Designing a minibinder against general stress protein CsbD

The target is general stress protein CsbD, or possibly one domain of it. The binding site is a long, mostly helical surface mixing hydrophobic and charged side chains, met by both helices of an 82-residue minibinder.

Target sequence: MSAGSARLTFTQKALRERWDDVKQQWSDQVSRDFEKNHLLPLDHQTSAAIRAMDKIAEVLHKIRQDCS

Starting binder: ARRRRRRRRRRRIRRLLENLLEKARRVEAWLKSVIRIIEKEIRDKSKSKKYKRKMRELLHVVKFFENFVEKIIKKVIKLKKL

Predicted structure:
């Protein structure tokens, strides 16, 4: 896992933790709609970006092995 | 043979970078949307000081996240030019 994907993963976890804190003080239909319509799609796209970064790192690693 | 192998690897890497760029831009768009909504909540006079404080804490994390994704996008654009 590259340093870039690790930092993105850490930031994703920090956002989840901060949102959990907010939900303890704001838990109504508006809060649930905000999570569903905005935060969950963001989380899913972030995971896709992390996987894309990890795939690139994997390909570069294999190229280095094949060239040695 | 080696020239063909090098061109195939380059095309594969470029396609992977394009895929990452697409996903990173989608993350940035969602982050900007979230930032706008949180900023609207902070400006809302009907919301309590305690609520606005929590929203500012969330905003700080989301803005840091957006700034980092922006850096990833710039880096990927530079790598594609190789």
């Amino acid at each position: 896992m590259s340093a870039g994907s690790a930092r993105l993963t850490f930031t994703q976890k920090a956002l989840r933790e901060r949102w959990d804190d907010v939900k303890q003080q704001w838990s109504d239909q508006v809060s649930r709609d905000f999570e569903k319509n905005h935060l969950l799609p963001l989380d899913h796209q972030t995971s896709a970006a992390i996987r894309a970064m990890d795939k690139i790192a994997e390909v570069l690693h294999k190229i280095r092995q094949d060239c040695s | 043979a080696r020239r063909r192998r090098r061109r195939r690897r380059r095309r594969r890497i470029r396609r992977l970078l394009e895929n990452l760029l697409e996903k990173a831009r989608r993350v940035e768009a969602w982050l900007k949307s979230v930032i706008r909504i949180i900023e609207k909540e902070i400006r809302d006079k009907s919301k309590s000081k305690k609520y606005k404080r929590k929203m500012r804490e969330l905003l700080h994390v989301v803005k840091f996240f957006e700034n980092f994704v922006e850096k990833i996008i710039k880096k990927v654009i530079k790598l594609k030019k190789l």

All structures and binding effects here come from prediction, not laboratory measurement. Edits always refer to the binder, and each mutant is compared with the parent, the best design so far.

1. Together, p.Arg9Tyr and p.Lys54His produce essentially unaltered predicted binding. Tyr9 keeps arginine's contact with target Ile63 and adds a hydrogen bond to target Asp66, while His54 still rests on target Gln25. The extra bond brings no evident net benefit, and the parent stays.

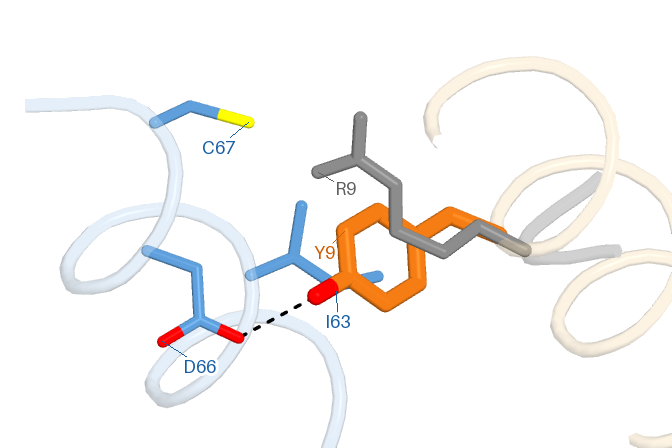
Binder edit p.Arg9Tyr near target Ile63, Asp66 and Cys67, with the old side chain gray, the new one orange and target residues blue. These views use one predicted model apiece and draw its polar contacts as dashes; the text goes by what most predictions agree on, which may be fewer bonds.

2. The edit p.Val62Ser seems to help modelled binding greatly. Both side chains only graze target Leu15, so local contacts do not explain the gain. New packing appears elsewhere, including binder Val34 against target Phe34, suggesting that the smaller residue lets the helices settle differently. This becomes the parent.

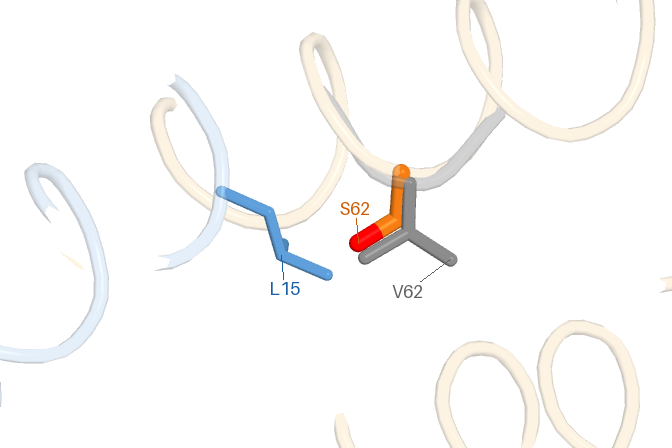
Edit p.Val62Ser beside target Leu15.

3. When p.Arg5Phe, p.Trp30Leu, p.Ser62Ala and p.Phe68Leu are introduced, predicted binding improves. Leu30 keeps target Pro41, Leu42 and Gln45 but releases His38; Leu68 keeps target Arg7 and Leu8 but releases Gly4. Position 5 stays off the interface, and Ala62 remains marginal. Leucine apparently suffices in place of both aromatics, though no edit can be credited alone. All four carry forward.

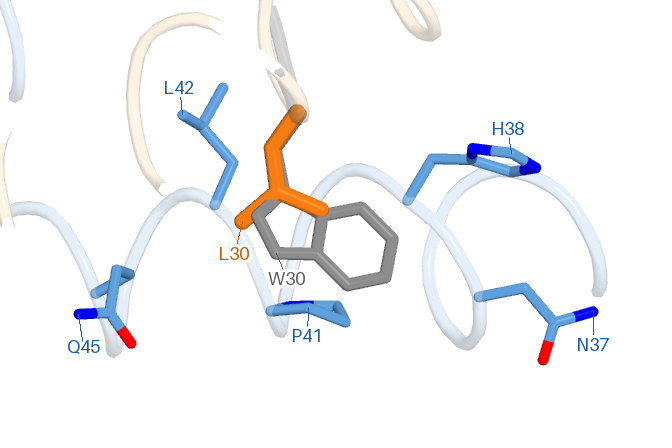
Edit p.Trp30Leu with target His38, Pro41, Leu42 and Gln45.

4. After p.Arg9Lys and p.Arg26Glu, the binder is predicted to hold on more loosely than the parent. Lys9 gains a salt bridge to target Asp66, and Glu26 retains arginine's packing on target Gln45. These contacts do not explain the decline, and both edits are dropped.

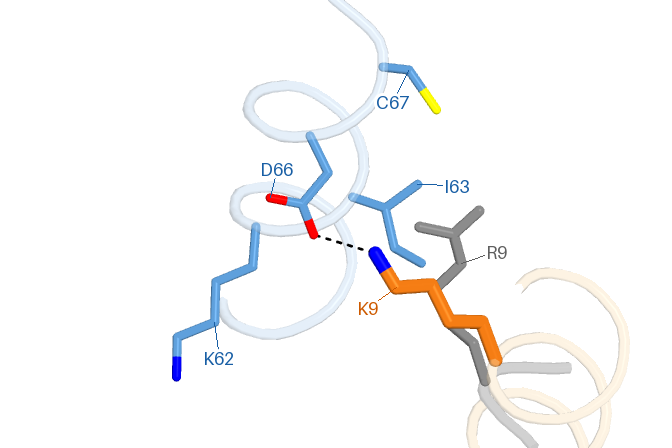
Edit p.Arg9Lys near target Ile63 and Asp66.

5. Incorporating p.Lys23Glu and p.Leu68Phe is expected to reduce affinity sharply. The complex cannot be modelled reliably, so new contacts are unknown. Phe68 was accommodated earlier, which casts suspicion on Glu23: it may replace lysine's long hydrocarbon stem poorly against target Ala48 and Ala49. The parent stands.

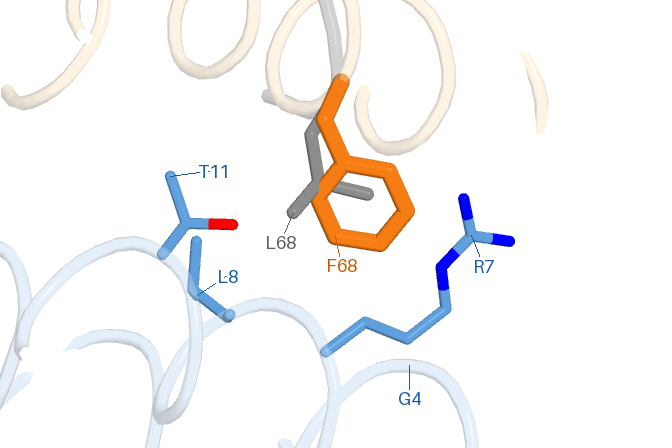
Edit p.Leu68Phe near target Arg7, Leu8 and Thr11.

6. In silico, the mutant with p.Leu16Glu, p.Asn19Lys, p.Val27Ile and p.Phe65Gln falls far below the parent in affinity. Phe65 covers target Leu8, Thr11, Leu15, Leu42 and Thr46, whereas Gln65 reaches only Thr11. That lost packing may outweigh Glu16's salt bridge to target Lys55 and Ile27's wider contacts; Lys19 makes no lasting contact. None is kept.

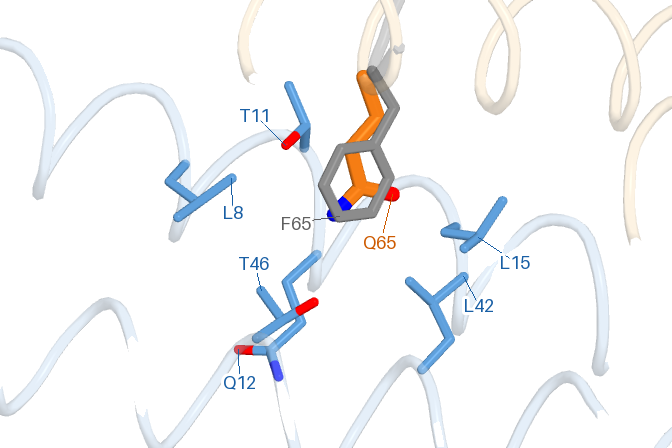
Edit p.Phe65Gln among target Leu8, Thr11, Leu15, Leu42 and Thr46.

7. What p.Phe65Met and p.Lys71Glu produce is tighter predicted binding. Flexible, nonpolar Met65 covers less than phenylalanine but retains target Leu8, Thr11 and Thr46. Glu71 forms a salt bridge with target Arg7, where lysine had no stable partner. Charge pairing plausibly contributes, although it is not tested alone. Both edits join the parent.

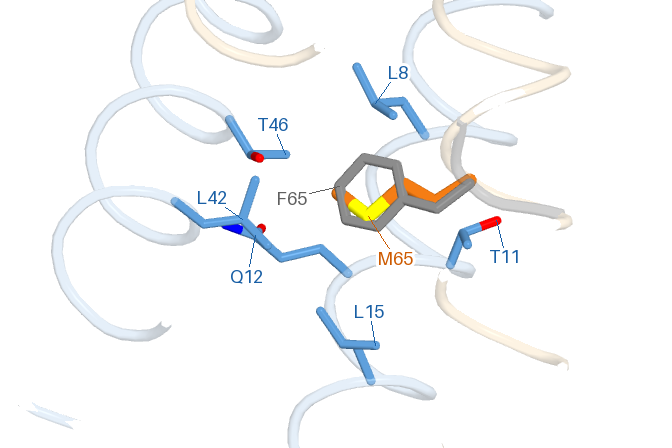
Edit p.Phe65Met with target Leu8, Thr11, Leu15 and Thr46.

8. The pair p.Leu20Tyr and p.Lys50His seems not to matter for modelled binding. Tyr20 keeps target Ala49, Ala52 and Met53 but loses Ile56, which binder Leu17 picks up, perhaps in compensation. His50 meets target Gln25 as lysine does. The parent is unchanged.

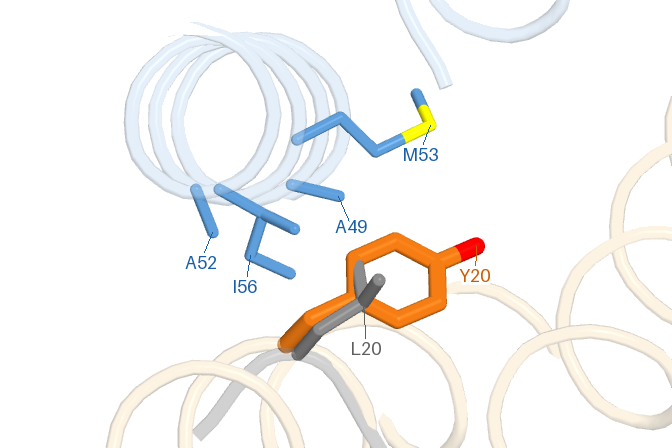
Edit p.Leu20Tyr facing target Ala49, Ala52, Met53 and Ile56.

9. When p.Lys23Arg, p.Leu30Phe, p.Leu31Met and p.Ile37Met enter the parent, predicted binding declines steeply. Each keeps its predecessor's partners, leaving the drop largely unexplained. Binder Val34 does lose target Phe34, hinting that the altered shapes disturb the first helix's fit. The mutant is discarded.

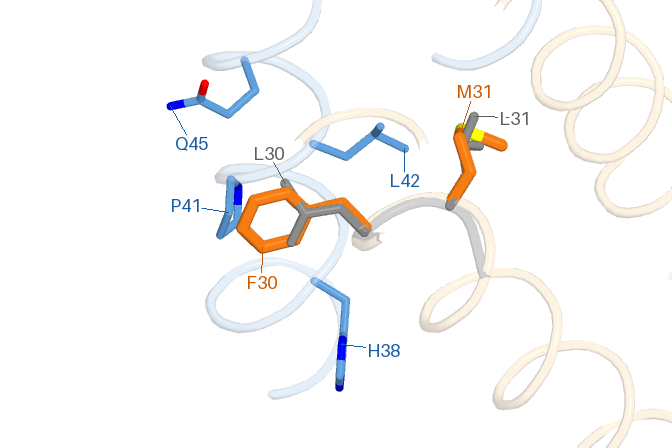
Edits p.Leu30Phe and p.Leu31Met near target His38, Pro41, Leu42 and Gln45.

10. After p.Leu16Glu and p.Glu57Ala, the modelled binder holds on more tightly. Glu16 gives up target Val59 but packs against Lys55 and Ile56, so it was probably not mutant 6's main problem. Ala57 removes a negative charge near target Asp21, and binder Lys54 gains hydrogen bonds to target Gln24 and the Asp21 backbone. Reduced repulsion may contribute. Both edits are kept.

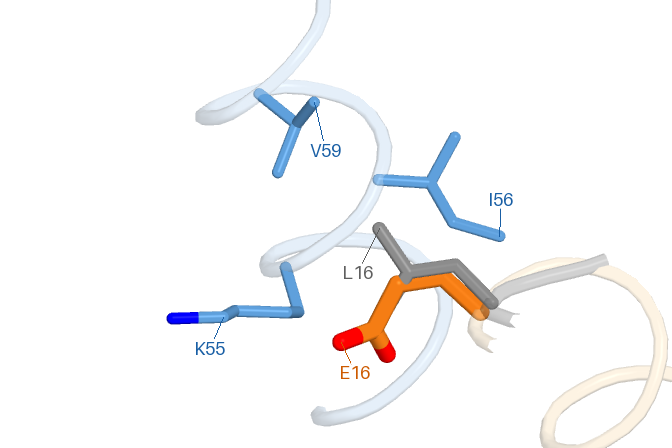
Edit p.Leu16Glu beside target Lys55, Ile56 and Val59.

11. Incorporating p.Ile37Phe and p.Ala57Trp is predicted to cut affinity heavily. Phe37 keeps target Phe34 but trades His38 for Trp26 and Val30, while Trp57 packs on target Arg18, which alanine only brushes. Binder Glu41 loses target Trp26, and binder Lys50 and Tyr51 lose target Gln25. The bulky rings may push neighbours away, and neither is retained.

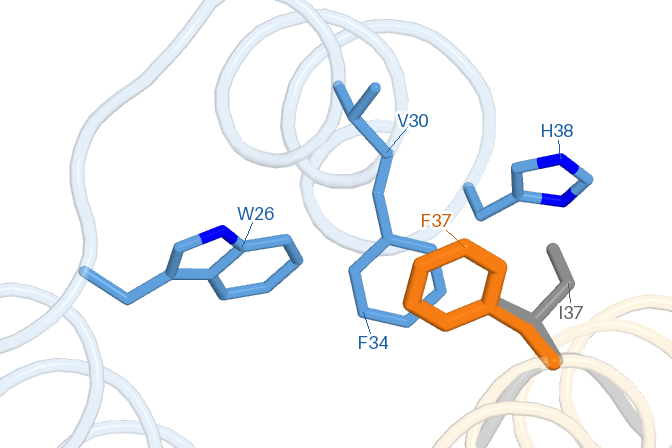
Edit p.Ile37Phe among target Trp26, Val30, Phe34 and His38.

12. In silico, affinity improves over the parent with p.Lys50Val and p.Tyr51Met. Val50 still meets target Gln25, and Met51 still meets target Gln25 and Trp26. Smaller nonpolar side chains may fit better here, but the unchanged partners offer no clear explanation. This becomes the parent.

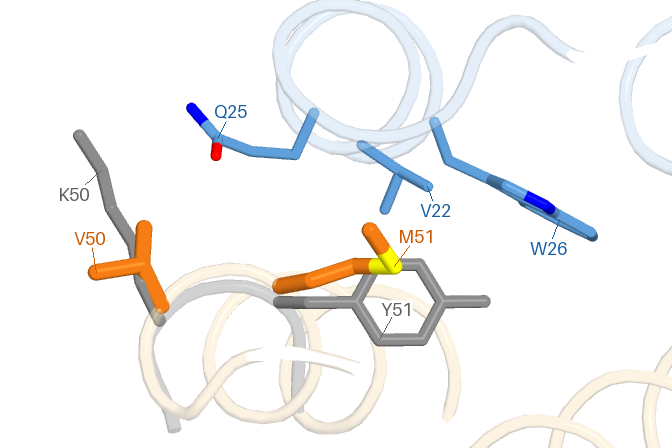
Edits p.Tyr51Met and p.Lys50Val near target Val22, Gln25 and Trp26.

13. Together, p.Phe64Glu and p.Met65Glu leave predicted binding about the same. Glu64 nearly loses phenylalanine's contact with target Thr11. Glu65 keeps target Leu8 and Thr11 and turns packing on Thr46 into a hydrogen bond, suggesting that a polar residue is tolerable if it keeps its partners. The parent stays.

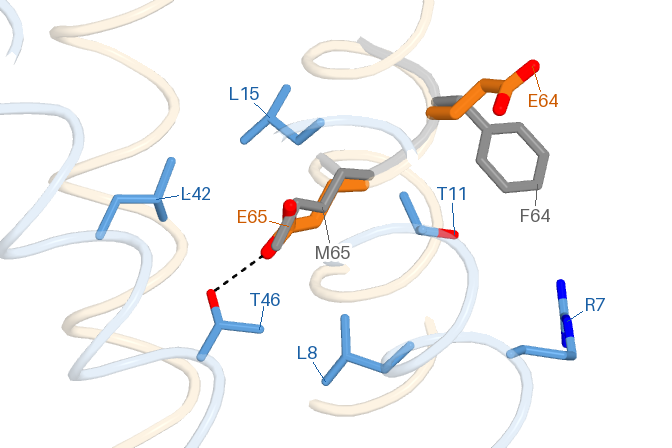
Edits p.Met65Glu and p.Phe64Glu near target Arg7, Leu8, Thr11 and Thr46.

14. The set p.Leu20Val, p.Leu31Ile, p.Ser33Asn and p.Ala57Glu seems to make little difference to modelled binding. Shorter Val20 loses target Ala49 and Ile56, while Ile31 and Asn33 preserve contacts with target Leu42 and His38, respectively. Glu57 again sits near target Asp21, so that repulsion is either modest or offset. Nothing carries forward.

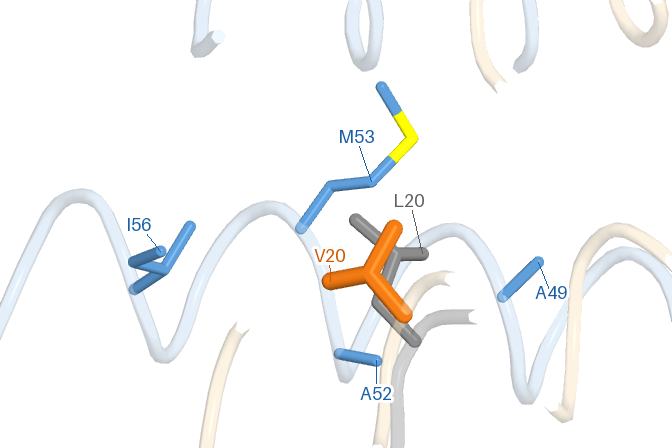
Edit p.Leu20Val facing target Ala49, Ala52, Met53 and Ile56.

15. When p.Lys54Arg and p.Leu58His are introduced, predicted binding holds steady. Arg54 keeps lysine's contacts and adds a hydrogen bond to the backbone of target Asp21. His58 retains target Leu15, Arg18, Trp19 and Val22 and adds Leu39, though burying a polar ring may cancel any gain. The parent remains.

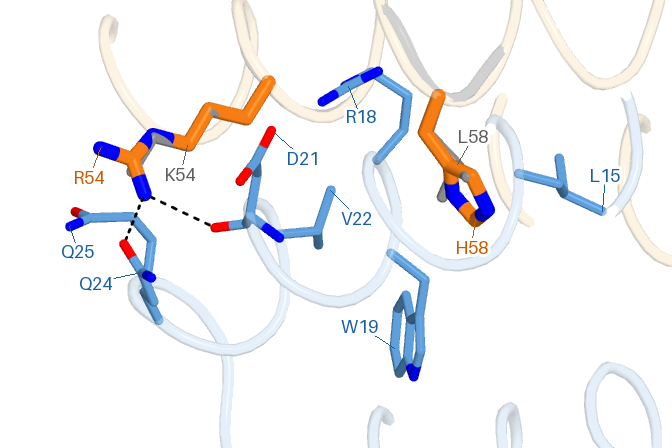
Edits p.Leu58His and p.Lys54Arg near target Leu15, Arg18, Trp19, Asp21 and Val22.

16. After p.Glu16Ala, p.Arg26Lys, p.Glu41Asp and p.Lys54Arg, the binder is expected to hold on more loosely. Ala16 loses target Lys55 and scarcely reaches Ile56, and Asp41 nearly loses target Trp26. Lys26 keeps target Gln45, and Arg54 behaves as before. Shortening the two glutamates is a plausible cause, and the edits are dropped.

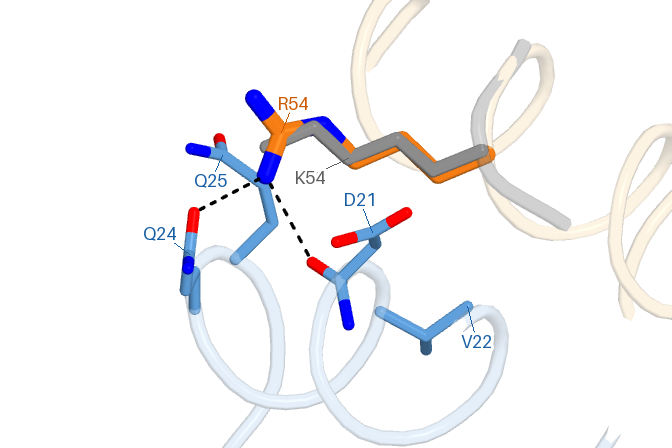
Edit p.Lys54Arg near target Asp21, Val22, Gln24 and Gln25.

The best design is mutant 12, which has a confidently modelled interface and is predicted to bind far better than the start.

Final binder: ARRRFRRRRRRRIRRELENLLEKARRVEALLKSVIRIIEKEIRDKSKSKVMKRKMRALLHVAKFMENLVEEIIKKVIKLKKL

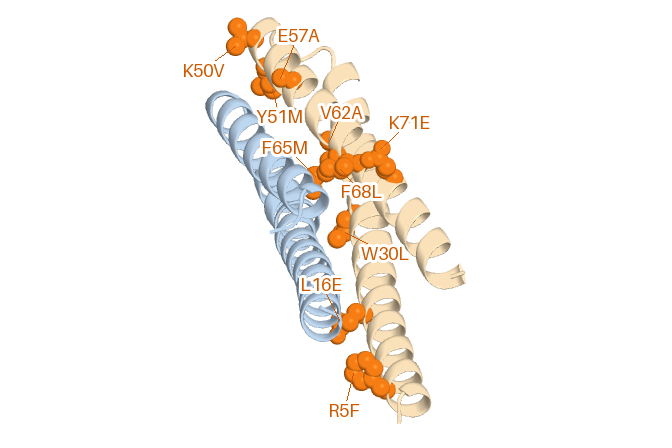
The final complex, with the target pale blue, the binder pale orange and side chains differing from the start as orange spheres.

Along the first helix, the predictions favor moderately sized hydrophobic residues: binder Leu20 on target Ala52, Met53 and Ile56; Leu30 and Leu31 around target Leu42; and Val34 and Ile37 on target Phe34 and His38. They also favor keeping long side chains at binder Glu16, Lys23, Arg26 and Glu41.

Along the second helix, they favor binder Val50 and Met51 near target Gln25 and Trp26, a long basic residue at 54 bonding to target Gln24, and Leu58 against target Leu15 and Trp19. Position 62 does best small, Met65 suits target Leu8 and Thr11, and Glu71 complements target Arg7.

The predictions disfavor mutants that pair bulky aromatics at binder positions 37 and 57, reverse the charge at 23 or 26, or strip most packing from 65. Because those edits came in groups, individual blame remains uncertain.